Scientist: How does a nanobody grip a mostly helical surface where acidic side chains lie among hydrophobic ones, beside a short loop? That is the problem posed by this site on an LXG domain-containing protein from Bacillota.

The target sequence is: MLLDDLSSTVKRLSQLDKKESAIQNAAKKAQNDSEFSLLTSDYYDCMQKLKYAHDELGYVLSNDSYDLLSDSLTKLEDTIDAGVVDEELLRVTKQQINKKLNQALSKEWREFHSKKTNSVVGKLETVGSLASDKDHINTIRDNINDSADWNALSNNINATTTKIMRFKSSIDEVDKIEEELNLNDEIKRFITLVTRGKAKITDLNDEIMAWIENENLADKFTIRFK

The starting nanobody is: QVQLVETGGGLVQAGGSLRLSCAASGRTDGILDMAWFRQAPGTEREFVALISYAGYTKYADSVKGRFVISRDNDKNMAYLQMNSLKSEDTAIYYCGASNRVLLRPWSDPSAYQYWGQGTQVTVSS

Computed backbone of the complex, before any changes:
């Protein structure tokens, strides 16, 4: 189940922090193999990005992607602990495993991102129609769009976690504003008619007028002749 | 309710820097927007800077390029880094918070539901 996979992923990431010191010491002892140190560091950064996405958004890898990542990291750790150079492991990891991981991680993130974005599309249209400042709503849209790209093996960790944080914050801002507008289906339909330039005076009723008054939104609306 | 507490004010020479902090506590789950305003004697409260929950920022023209607003959403903190301070920056600085700035004129104090007590910034020539 995905919840069990989530718990397993979190436990792996917690154990990684405890191993960091030991791995740094092993890398110092094996100073003529800086490629192992760089590759292992890339995997730690990958795990940190995944932990951040999990903690902020509930993002969980598929079992296949987690198994590939976990198995590869275990092999790298074992090689460092043994203090040996394994040229075949380096080649296979860099030329085969990293390619498969990068493809799978990018695909899985895009699918997750698309599902999260689709859940707020209608709310974003409604909130955007009522926004006082178009630059504000455009920043929200840009944060959402800019977070669709994710490269776990090469992207700067601070830049990636900033994108994830901005994505979460943007989704949350839209959700919270929409919740506080006290919208029902009739009010949403009215806003859609106004946005499309198709609302008529006969579309107003006592409920919609009360809503406009209660939310102090009268300045958002203009009446014109056909 | 939400309480806002400003810290970091003080006396500084012109050209110097200060960093203000605003800590929000209480029922902070409804706070989306945090802003800084300032008030000099004999004037009305003036907009300085805004940061939304999503990271949208806005600055008064008089502080653009010198002041940087930031926030930590997890800690419910907002910060104002004030550089290249001028004597005209002398004022009481207030932190304001709102859940509705997206729907309101952001430079109007009435858009903000919660206010701190203020912290004095004095810039000597």

Colleague: Every structure and binding effect we discuss is predicted, and none is measured.

Scientist: The first round is R104->K, in the binder's CDR3, where the arginine makes a backbone hydrogen bond to target S132. What is the predicted binding outcome?

Colleague: A large reduction, with no reliable placement on the target. Lysine keeps both the backbone and the positive charge, so that bond doesn't explain the loss. Arginine's reach or its flat guanidinium group may matter.

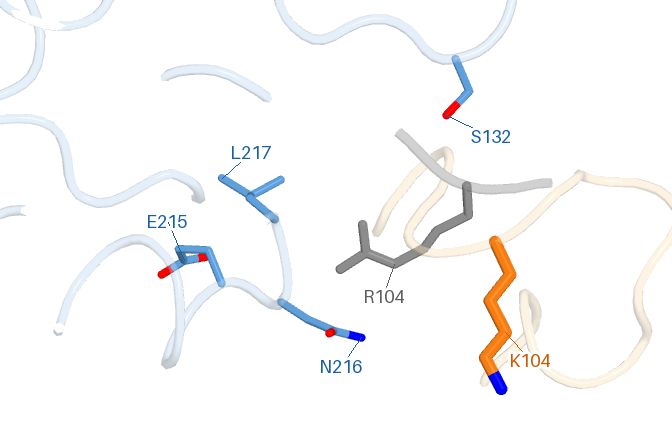
R104->K is overlaid on the earlier pose, with the old side chain gray, the new one orange, and target S132, E215, N216 and L217 blue. These views use one predicted model apiece and draw its polar contacts as dashes; the text counts only contacts that most of the models share.

Scientist: Also in CDR3, R100 forms a salt bridge with target E215. Does R100->N damage binding?

Colleague: It does; predicted binding suffers badly, and no convincing complex emerges. Asparagine can form hydrogen bonds, but it is short and neutral, probably a poor substitute among these acidic residues.

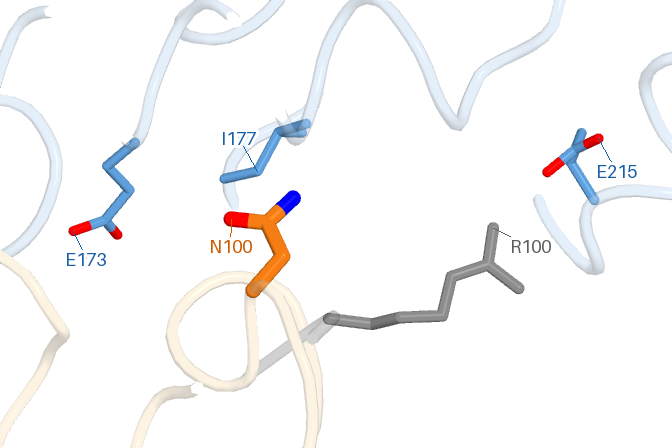
R100->N is overlaid on the earlier pose near target E173, I177 and E215.

Scientist: R100->S puts a small hydroxyl side chain in place of that salt-bridging arginine. Does this variant bind more tightly than the best design so far?

Colleague: No, it is predicted to bind far less tightly, and its position is uncertain. Serine presumably lacks the length and charge to pair with target E215.

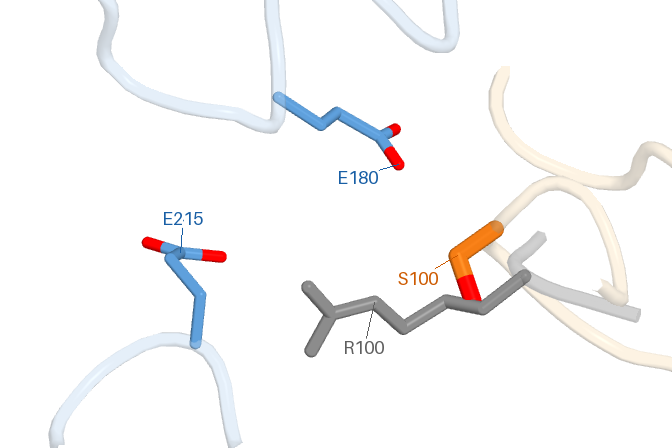
R100->S is shown on the earlier pose with target E180 and E215.

Scientist: Next door, binder N99 hydrogen-bonds to target E180. After N99->D, does the binder attach better than before?

Colleague: No, it is expected to attach much less well, and its contacts are unresolved. Aspartate has nearly the same shape, but exchanges an amide donor for a negative charge that probably repels E180.

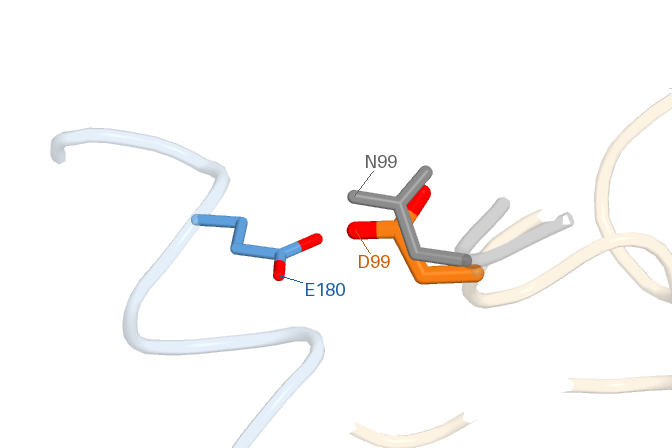
N99->D is superimposed on the earlier pose beside target E180.

Scientist: In CDR2, Y56 hydrogen-bonds to target D133 and rests against D135, H136 and T139. Does Y56->N retain less affinity than the best design so far?

Colleague: Yes, it retains far less predicted affinity, with no dependable binding mode. Tyrosine offers a broad ring with a hydroxyl at its tip, and asparagine probably cannot cover the same surface or reach as far.

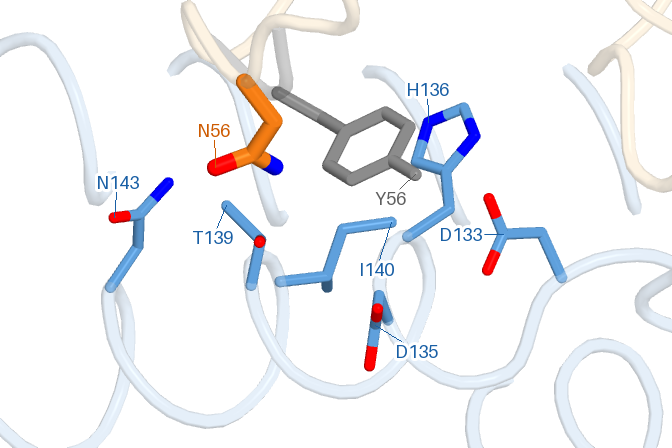
Y56->N is overlaid on the earlier pose among target D133, D135, H136 and T139.

Scientist: R100->V returns to the binder arginine paired with target E215. What is the computed outcome?

Colleague: A large reduction, again without a trustworthy pose. A branched hydrophobic residue falls short just as the polar ones do, suggesting that this position needs length, positive charge or both.

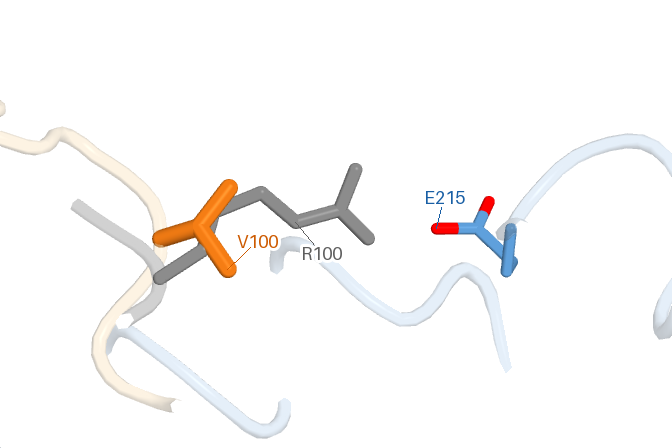
R100->V is placed on the earlier pose near target E215.

Scientist: Y53, in CDR2, lies against target S169, D172 and E173. Assess whether Y53->N damages binding.

Colleague: It does; modelled binding drops sharply, and the nanobody has no clear place on the target. The ring likely supplies broad contact along this helix that a small amide cannot match.

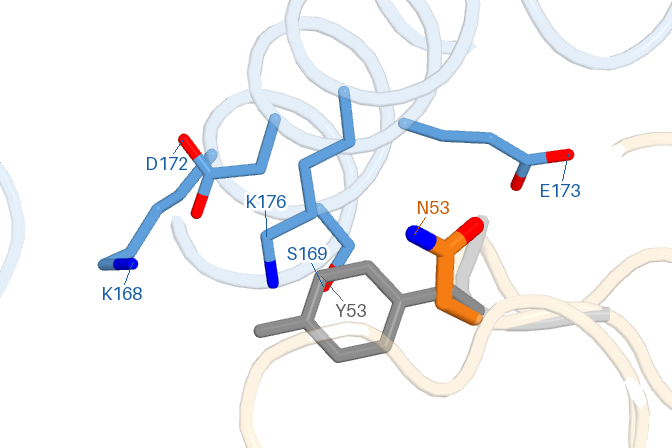
Y53->N is shown on the earlier pose alongside target S169, D172 and E173.

Scientist: P105, in CDR3, only grazes target S132. Does P105->Y bind more tightly than the best design so far?

Colleague: No, far less tightly in the prediction, which yields no credible arrangement. So faint a contact explains little. Proline may hold the loop in shape by restricting its backbone, or tyrosine may be too bulky.

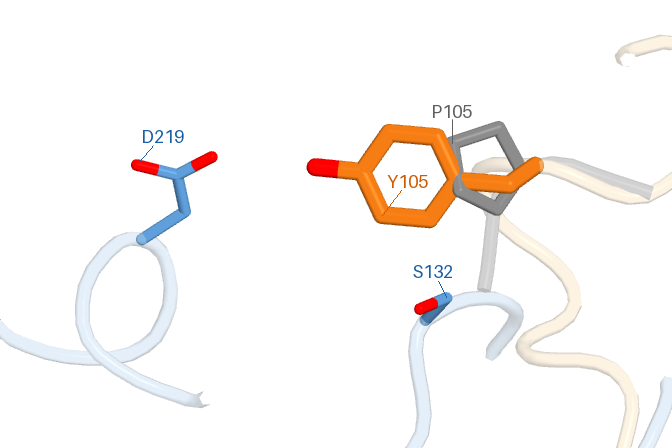
P105->Y is superimposed on the earlier pose with target S132 and D219.

Scientist: A54, in CDR2, touches target S170 and makes backbone hydrogen bonds to N143 and E173. Does the binder attach better after A54->L?

Colleague: No, predicted attachment is much poorer, and no new contacts can be assigned. With the backbone so close to the target, leucine probably has too little room. The starting nanobody remains the best design so far.

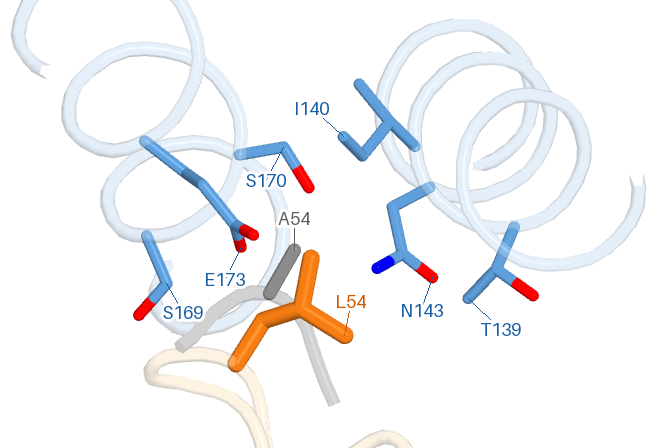
A54->L is shown with target residues including N143, S170 and E173.

Scientist: I31, in CDR1, has no consistent contact with the target. Does I31->L retain less affinity than the best design so far?

Colleague: No, its predicted affinity is higher, and the change carries forward. The pose shifts, and L31 settles against target K176. Moving the side chain's branch outward may help it meet the hydrocarbon stretch of that lysine, though the shift itself could contribute.

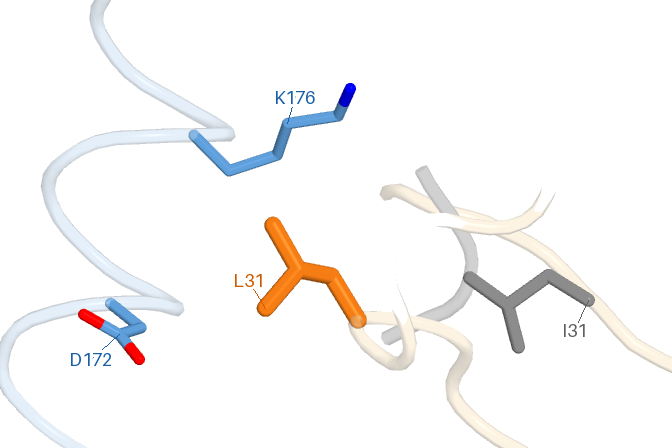
I31->L is shown near target D172 and K176, with the old binder overlaid on the new pose.

Scientist: With L31 in place, the next round is V101->A, at a CDR3 position with no lasting target contact. What happens to binding?

Colleague: A large predicted reduction, with the complex left ill defined. Target contacts don't account for it. Valine might support the loop's shape from within the nanobody.

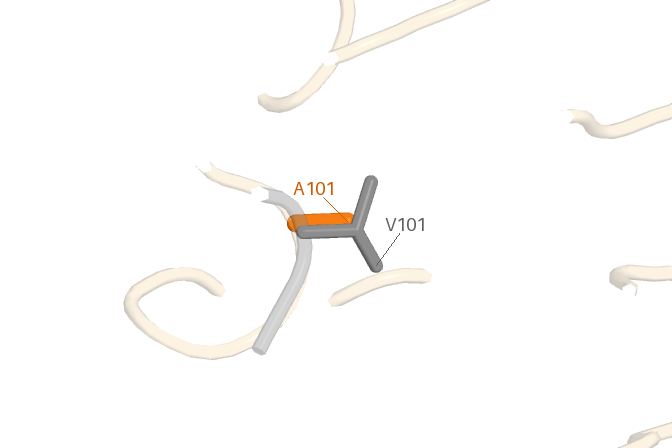
V101->A is shown with no target residue close enough to draw.

Scientist: Binder Y56 still hydrogen-bonds to target D133, and lies against D133, D135, H136 and T139. Does Y56->T damage binding?

Colleague: It does; computed binding suffers heavily, and no reliable pose appears. Threonine keeps a hydroxyl but holds it close to the backbone. Together with the asparagine result, this suggests that polarity cannot replace the ring's area and reach.

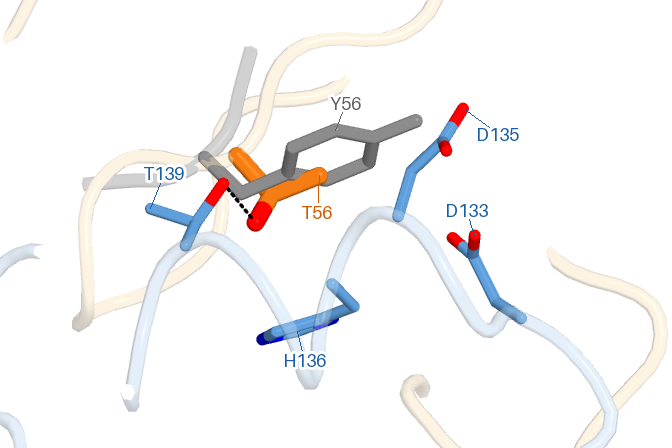
Y56->T is shown beside target D133, D135, H136 and T139.

Scientist: Y53->S replaces the CDR2 ring that covers target S169, D172 and E173. Does it bind more tightly than the best design so far?

Colleague: No, it is modelled as binding far less tightly, with its placement in doubt. Like asparagine, serine probably leaves too much of that helix uncovered.

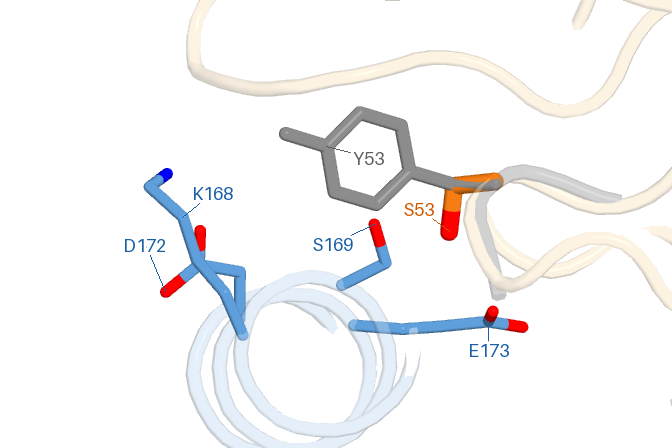
Y53->S is overlaid on the earlier pose with target K168, S169, D172 and E173.

Scientist: In CDR1, D33 sits close to target E173, which is also negatively charged. After D33->A, does the binder attach better than before?

Colleague: Yes, it is predicted to attach far better, and the change is kept. A33 has no persistent target contact, so relief of charge repulsion is the likely cause. Its neighbours also rearrange. Binder L32 gains contact with target K176 and I177, while L31 loses its contact with K176. Binder S52 gives up its hydrogen bond and packing with target H136 and gains a hydrogen bond to E173.

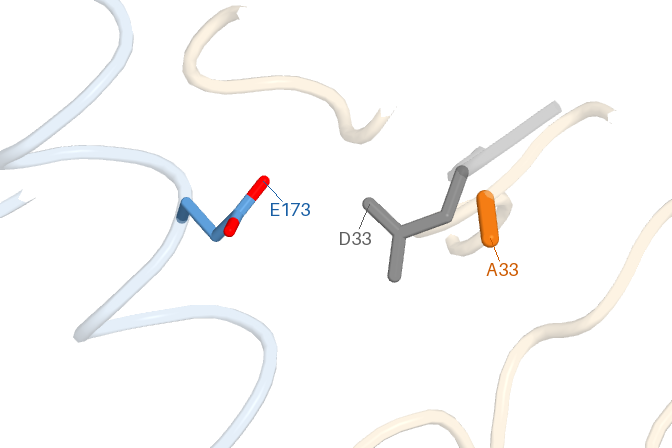
D33->A is shown beside target E173.

Scientist: Which design is best overall?

Colleague: The one carrying I31->L + D33->A. Its predicted binding is far better than the starting nanobody's, with moderate confidence in the interface.

Its sequence is: QVQLVETGGGLVQAGGSLRLSCAASGRTDGLLAMAWFRQAPGTEREFVALISYAGYTKYADSVKGRFVISRDNDKNMAYLQMNSLKSEDTAIYYCGASNRVLLRPWSDPSAYQYWGQGTQVTVSS

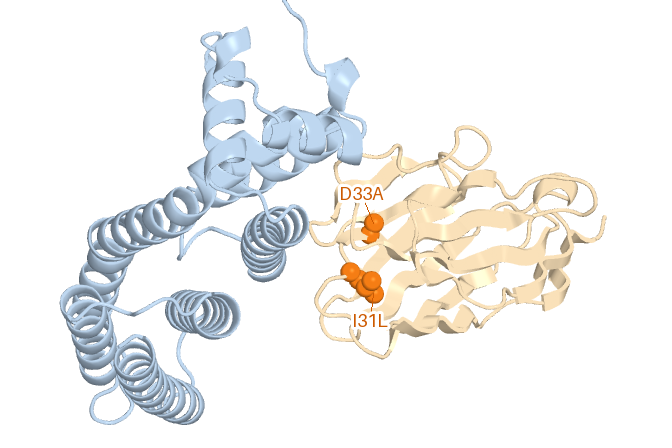
The final complex shows the target in pale blue and the binder in pale orange, with the side chains from I31->L + D33->A as orange spheres.

Scientist: What does this target want from a binder?

Colleague: In CDR2, the predictions favor tyrosines at 53 and 56 and a small residue at 54. Binder Y53 covers the target helix around S169 and E173, Y56 reaches target D133 and H136, and A54 allows close backbone bonding to target N143 and E173. In CDR1, they favor leucine over isoleucine at 31, although its direct contact doesn't persist, and small, neutral alanine over aspartate at 33.

In CDR3, binder L102 lies against hydrophobic target V127, L130, A131, I177 and L181, and pairs its backbone with S132. Binder L103 meets target L130, E215 and L217, and binder W106 meets target H136, but no round tests these three positions. The predictions favor keeping N99, R100, V101, R104 and P105. The reasons are less certain here: in the final model, R100 rests against target E180 with no salt bridge to E215, and N99 no longer shows its hydrogen bond.

They disfavor shrinking the CDR2 tyrosines, adding bulk at 54, replacing R100 with a short neutral residue, and placing negative charge beside target E173 or E180.